Q: The target is a DUF2493 domain-containing protein from Eubacteriales: MRVAVVGSRQCGDLDFFKIKQNLPEDCTEIVSGGAQGVDTLAKKCAEEYGYRYTEFLPDYATHGRTAPLVRNRLIVDHSDFVLAFWDYKSNGTRSTLAYALEQDKPVKIILL

The starting design is a 63-residue minibinder: MKYLTKEEKKAMVEGLIEKLIALGDAKIVNGILTIDVTRRNKEIFLKILDLFGAIYEDEDDDQ

Modelled complex:
């Protein structure tokens, strides 16, 4: 199962073990956006626990100011499950969650 | 157009979260709320997303 790990840039005391604890048991791949915060912890989690790691970076040259939104949709499209660590305030993460639900993806949310 | 206050929107979110907990789709562990979004609770969760967006948006997000 390919798992998108998304979330806020501001993630407090979250560590990559908490990400590991919340992954579905059949996770084989982590998909992330390469940003600071939750995304960096997702990369560390993949490295520490041996998951495949796929990263989508924003393409500002192609998409301008919408590059992060387009990148987040690519993350969801390449995933079977979305795990979010969300501060209930981040509009980027809220938008990603709404898109995941529109695509009928299963979602698990940890509210920080 | 809804004429809901911020406090009324927060109360609606709390009620929807309690509904998810009653269904077994949400739980609080060590003060952290975890929600498992499923096909059966998707509409409830979409409402929660809309309410959070309205509660915590800057006033010019809709302009």
């Amino acid at each position: 199962m390919r798992v998108a790990v998304v979330g806020s840039r501001q993630c407090g005391d979250l560590d990559f073990f908490k990400i590991k604890q919340n992954l579905p048991e059949d996770c084989t791949e982590i998909v992330s956006g390469g940003a600071q915060g939750v995304d960096t912890l997702a990369k560390k989690c993949a490295e520490e626990y041996g998951y495949r790691y796929t990263e989508f970076l924003p393409d500002y040259a192609t998409h301008g100011r919408t590059a992060p939104l387009v990148r987040n949709r690519l993350i969801v499209d390449h995933s079977d499950f979305v795990l979010a660590f969300w501060d209930y305030k981040s509009n980027g993460t809220r938008s990603t969650l709404a898109y995941a639900l529109e695509q009928d993806k299963p979602v698990k949310i940890i509210l920080l | 157009m809804k004429y809901l206050t911020k406090e009324e929107k927060k109360a609606m979110v709390e009620g929807l979260i309690e509904k998810l907990i009653a269904l077994g789709d949400a739980k609080i562990v060590n003060g952290i709320l975890t929600i498992d979004v499923t096909r059966r609770n998707k509409e409830i969760f979409l409402k929660i997303l809309d309410l959070f967006g309205a509660i915590y948006e800057d006033e010019d997000d809709d302009q």

Where do they meet?

A: All structures and binding changes here are computed predictions, not measurements. The binder's second strand pairs with a target strand, with binder Leu33, Ile35 and Val37 making backbone hydrogen bonds to target Leu111, Ile109 and Val107, respectively. The binder's second helix covers a largely hydrophobic surface running from target Leu101 to Trp86 and Tyr88.

Q: Does mutating Val37 to Leu and Gly53 to Gln make the binder stick better?

A: No, predicted binding worsens. Val37 rests against target Leu101 and Val107, while Gly53 grazes target Arg94. The variant has no reliable placement. Either larger side chain might crowd the interface.

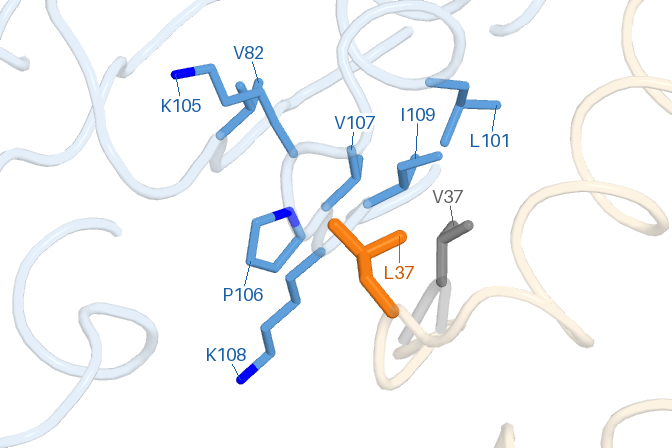
Val37 to Leu overlaid on the earlier pose, with the old side chain gray, the new one orange and target residues, including Leu101, Val107 and Ile109, blue. These views use one predicted model apiece and draw its polar contacts as dashes; the text goes by what most predictions agree on, which may be fewer bonds.

Q: Would Leu33 to Phe with Leu49 to Arg be worth keeping?

A: No, modelled binding declines. Leu33 lies against target Leu111, and helical Leu49 against target Trp86, Leu97 and Ala98. The new contacts are uncertain. Arginine's charge probably suits that nonpolar patch poorly, but the phenylalanine may also contribute.

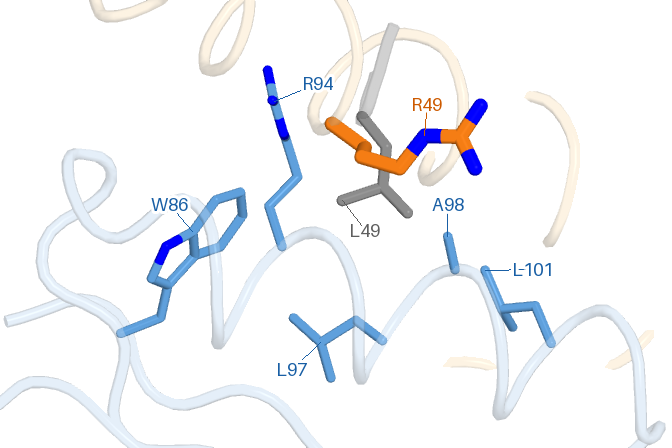
Leu49 to Arg, with target Trp86, Leu97 and Ala98.

Q: Would swapping the running best for the Thr34 to Glu variant help?

A: No, it is predicted to be a lateral move. From the binder's strand, threonine touches target Lys108 and Ile110. Glutamate keeps the Ile110 contact and forms a salt bridge with target Lys18, apparently an even trade.

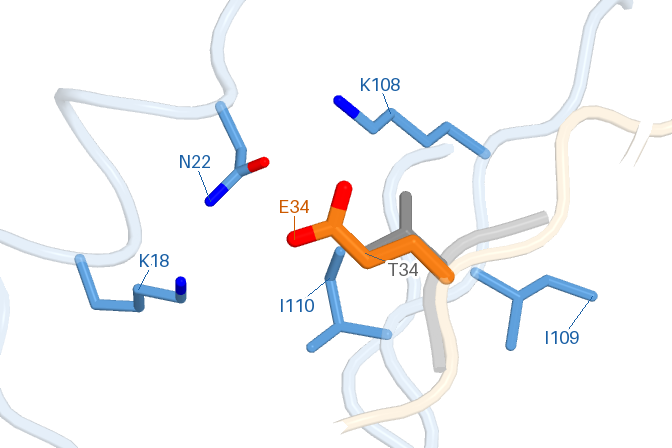
Thr34 to Glu, with target Lys18, Lys108 and Ile110.

Q: Do Asp36 to Met, Leu49 to Pro and Glu57 to Arg together reduce affinity?

A: Yes, predicted affinity falls. Asp36 only skims target Val107 and Lys108, and Glu57 has no consistent partner, whereas Leu49 sits on the hydrophobic patch. The variant cannot be placed with confidence. Proline tends to break helices, making it the likeliest of the three suspects.

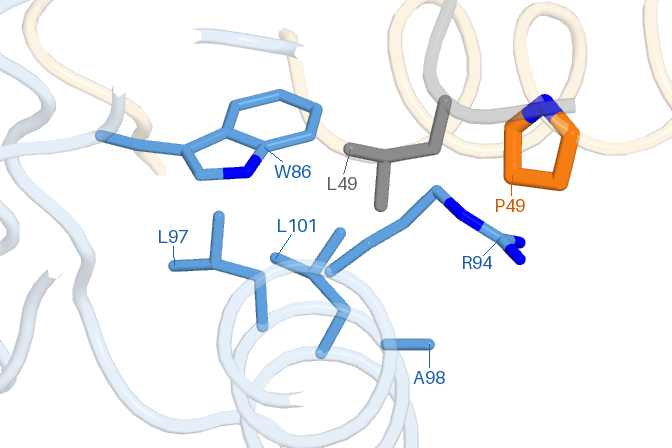
Leu49 to Pro overlaid on the earlier pose, with target Trp86, Leu97 and Ala98.

Q: Does Ile35 to Met leave affinity intact?

A: Yes, computed affinity is about the same. Methionine keeps the backbone bond to target Ile109 and adds packing against Ile109 and Leu111. A flexible hydrophobic side chain seems tolerated, but without a gain it is not adopted.

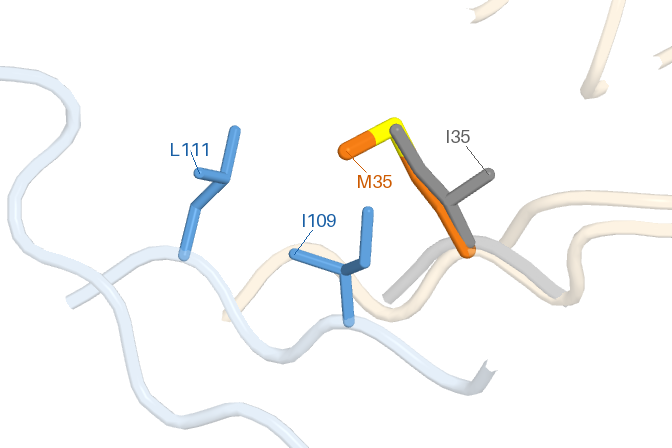
Ile35 to Met, with target Ile109 and Leu111.

Q: What is the outcome of Thr34 to Met, Ile35 to Arg and Lys42 to Phe?

A: Impaired binding is predicted. Thr34 and Ile35 lie along the target strand, while helical Lys42 hydrogen-bonds to target Leu101's backbone and forms a salt bridge with Asp104. No dependable pose emerges for the variant. Phenylalanine cannot replace those polar links, and arginine brings charge near hydrophobic residues, so either could be responsible.

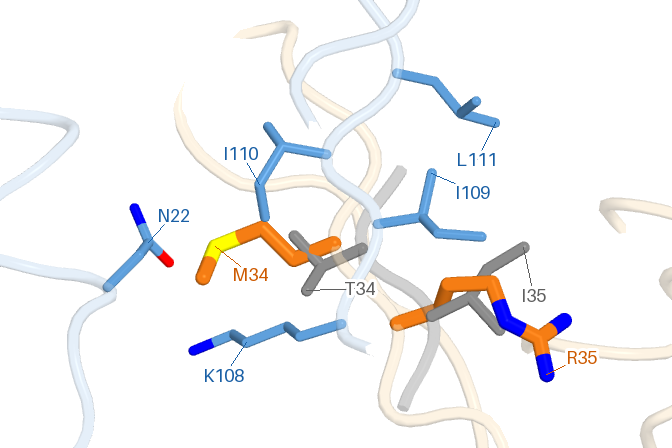
Ile35 to Arg and Thr34 to Met, with target Lys108, Ile109, Ile110 and Leu111.

Q: Does the binder stick better with Leu33 to Val, Asp36 to Asn and Glu57 to Lys?

A: Yes, predicted binding improves, and this becomes the running best. Val33 keeps leucine's backbone bond and packing with target Leu111, Asn36 stays as peripheral as aspartate, and Lys57 just reaches target Asn91. These small differences do not explain the gain.

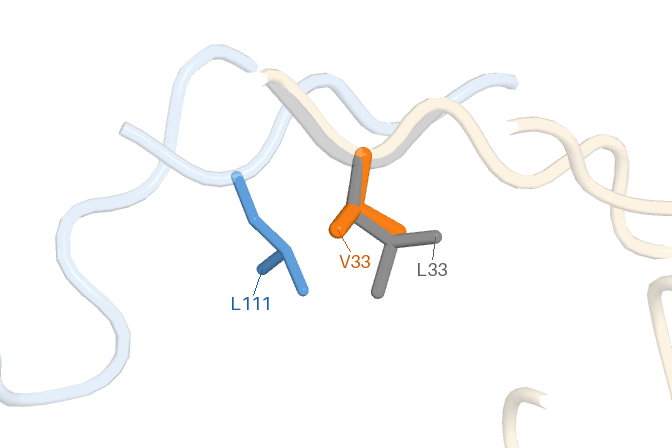
Leu33 to Val, with target Leu111.

Q: Would Thr34 to Glu with Gln63 to Asn be worth adopting?

A: Yes, modelled binding improves, and both carry forward. Glu34 retains threonine's contact with target Ile110 but not Lys108. At the binder's tail, where Gln63 has no steady partner, Asn63 hydrogen-bonds to target Gly7's backbone. Binder Glu59 and Asp61 also settle against target Lys89 and Arg9. The tail may contribute, though Asn63 is not tested alone.

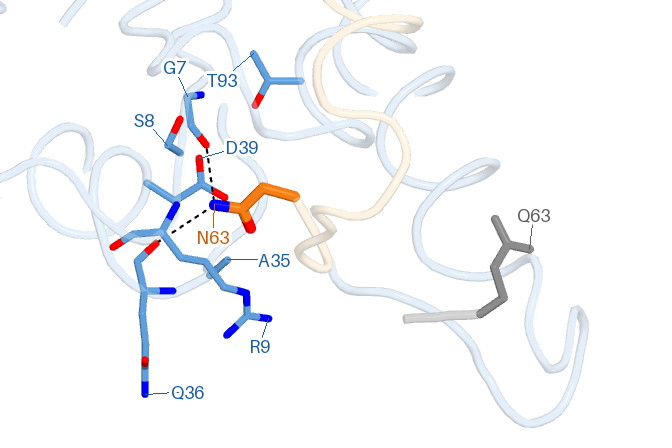
Gln63 to Asn, with the old binder overlaid on the new pose, near target Gly7, Ser8 and Arg9.

Q: Would a variant with Ile32 to Phe and Ile35 to Val improve on the running best?

A: No, the prediction is a setback. Ile32 hardly meets the target, whereas Phe32 lies against target Lys18, Ile110 and Leu112. Val35 keeps the backbone bond, but binder Phe45 loses contact with target Leu101. The strand mutations may shift how the helix sits.

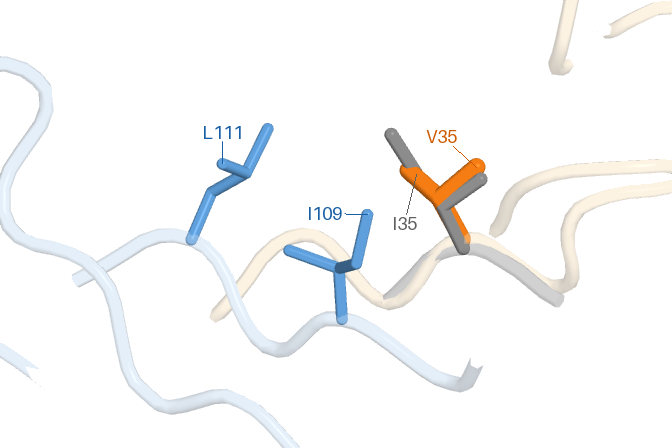
Ile35 to Val, with target Ile109 and Leu111.

Q: Does Phe45 to Met reduce affinity?

A: No, predicted affinity rises, giving a new running best. Both side chains reach from the helix to target Leu101 and Ile109, and flexible methionine may fit them better than a rigid ring. Binder Glu59 and Asp61 lose their contacts with target Lys89, Arg9 and Ser90, suggesting those are dispensable.

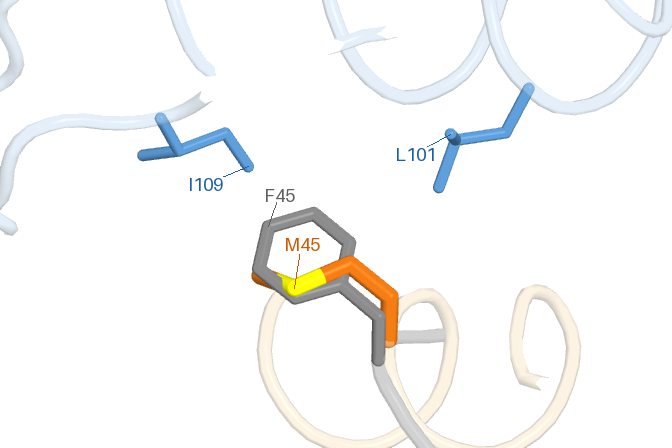
Phe45 to Met, with target Leu101 and Ile109.

Q: Is affinity intact after Ile35 to Glu?

A: No, computed affinity drops sharply. Isoleucine pairs with target Ile109, but with glutamate the binder has no clear position. Since methionine is tolerated, the likely cost is burying a charge, either at the interface or within the binder's own fold.

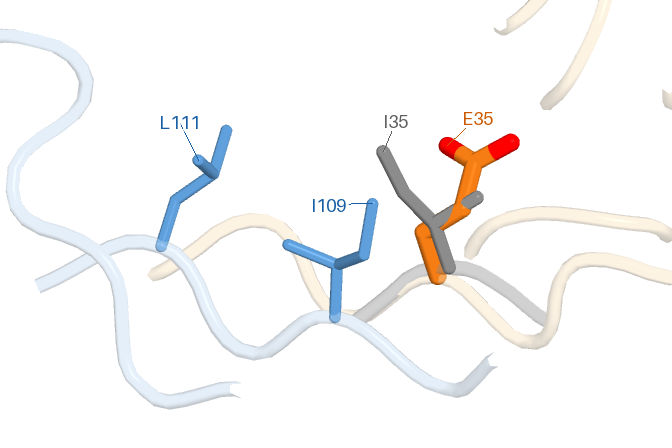
Ile35 to Glu, with target Ile109 and Leu111.

Q: How would you characterise Val33 to Ile with Asn36 to Asp?

A: Predicted binding is essentially unchanged, so the running best stays. Ile33 engages target Leu111 as valine does, and position 36 still only brushes target Val107 and Lys108. Binder Glu34 gains a salt bridge with target Lys18, without evident net benefit.

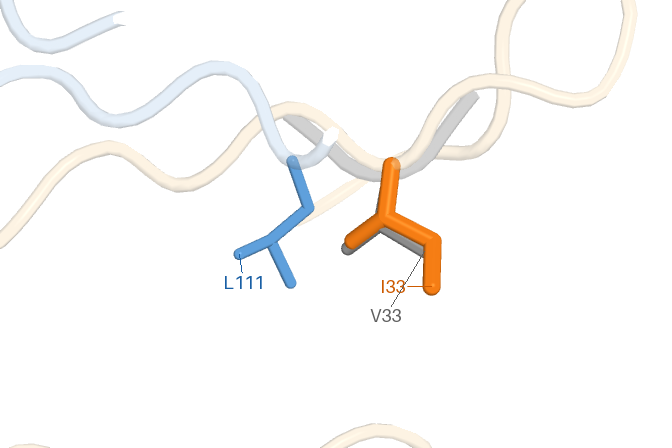
Val33 to Ile, with target Leu111.

Q: Do Val37 to Trp and Arg39 to Tyr make the binder stick better?

A: No, modelled binding is far worse. Trp37 keeps valine's contacts with target Leu101 and Val107 but loses Ile109. In the adjoining loop, Arg39's salt bridge to target Asp104 gives way to a glancing touch from tyrosine. Both excess bulk and the lost charge pair could matter.

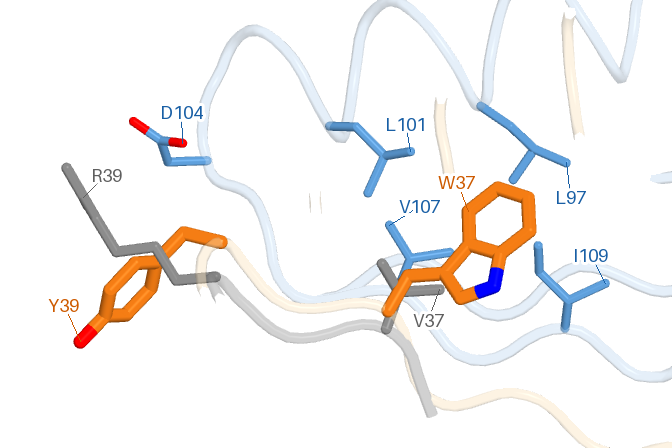
Val37 to Trp and Arg39 to Tyr, with target Leu101, Asp104, Val107 and Ile109.

Q: Would Ile17 to Leu with Ile35 to Lys be worth keeping?

A: No, predicted binding declines steeply. Ile17, in the first helix, only grazes target Leu111, while Ile35 is central to the strand pairing. The variant's contacts are unreliable. Given the glutamate result, charge at position 35 is the likelier cause.

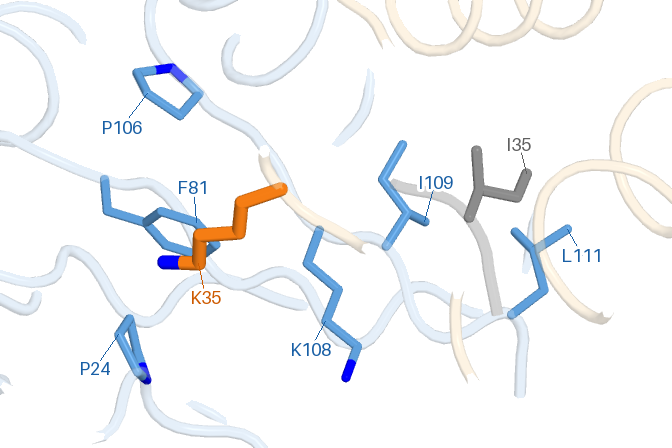
Ile35 to Lys overlaid on the earlier pose, with target Phe81, Ile109 and Leu111.

Q: Would a variant with Lys6 to Asn and Ile32 to Arg improve on the running best?

A: Yes, an improvement is predicted, and both mutations are kept. Position 6, in the first helix, has no lasting target contact either way. Arg32 leans on target Leu112, where isoleucine only skims Ile110 and Leu111, and binder Glu34 gains a salt bridge with target Lys108. That points toward the strand, although the mutations are not separated.

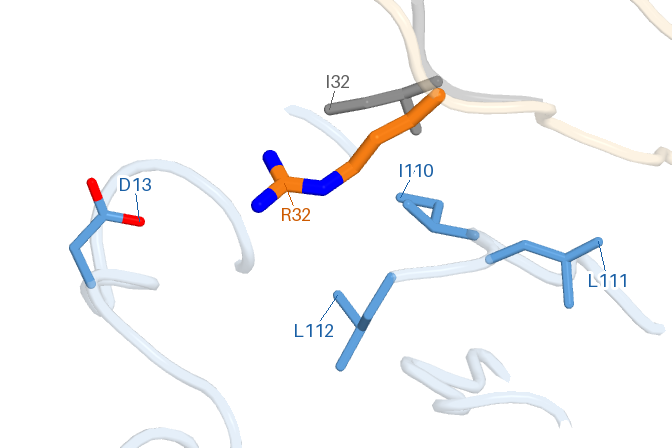
Ile32 to Arg, with target Asp13, Ile110, Leu111 and Leu112.

Q: Do Lys27 to Glu and Ala54 to Tyr reduce affinity?

A: No, computed affinity holds steady, and neither is adopted. Position 27 in the first strand and position 54 in the second helix lack stable target contacts before and after. Binder Glu34 adds packing against target Lys108, to little apparent effect.

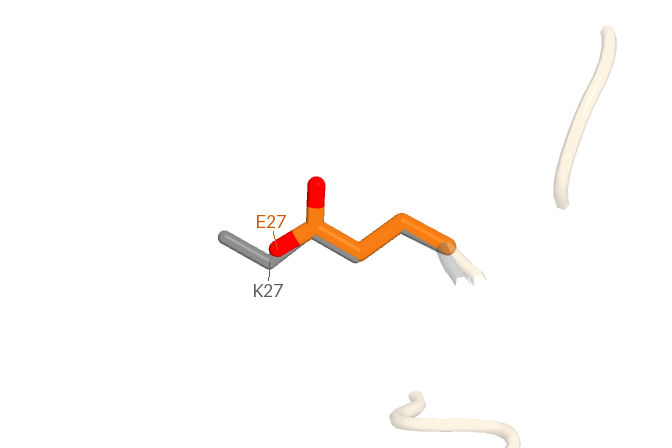
Lys27 to Glu, with no target residue close enough to draw.

Q: Which design is best overall?

A: The one carrying Lys6 to Asn, Ile32 to Arg, Leu33 to Val, Thr34 to Glu, Asp36 to Asn, Phe45 to Met, Glu57 to Lys and Gln63 to Asn. Its interface is confidently modelled, and it is predicted to bind far better than the starting design.

Its sequence is: MKYLTNEEKKAMVEGLIEKLIALGDAKIVNGRVEINVTRRNKEIMLKILDLFGAIYKDEDDDN

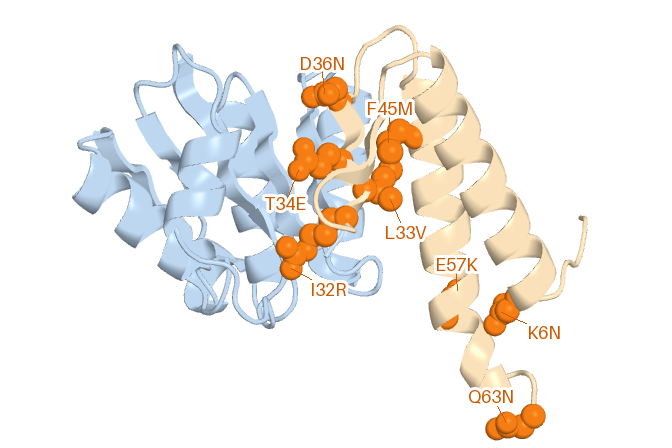
The final complex, with the target pale blue, the binder pale orange and side chains that differ from the start as orange spheres.

Q: What does this target want from a binder?

A: The predictions favor a strand whose positions 33, 35 and 37 pair with target Leu111, Ile109 and Val107 and carry moderately sized hydrophobic side chains: valine or isoleucine at 33, isoleucine or methionine at 35, and valine at 37. Charge fits alongside, at binder Arg32 and Glu34.

They also favor a hydrophobic helix face, with binder Met45 and Leu46 on target Leu101, Leu49 on the patch around Trp86, and aromatic Phe52 and Tyr56 on Tyr88. Binder Lys42 and Arg39 supply positive charge near target Asp104. Met45 is the only gain traced to a single mutation.

The clearest thing to avoid is charge at binder position 35. Combined mutations also argue, less firmly, against enlarging Val37, putting arginine or proline at 49, and removing the positive charges at 39 and 42. Extra contacts alone do not ensure better predicted binding.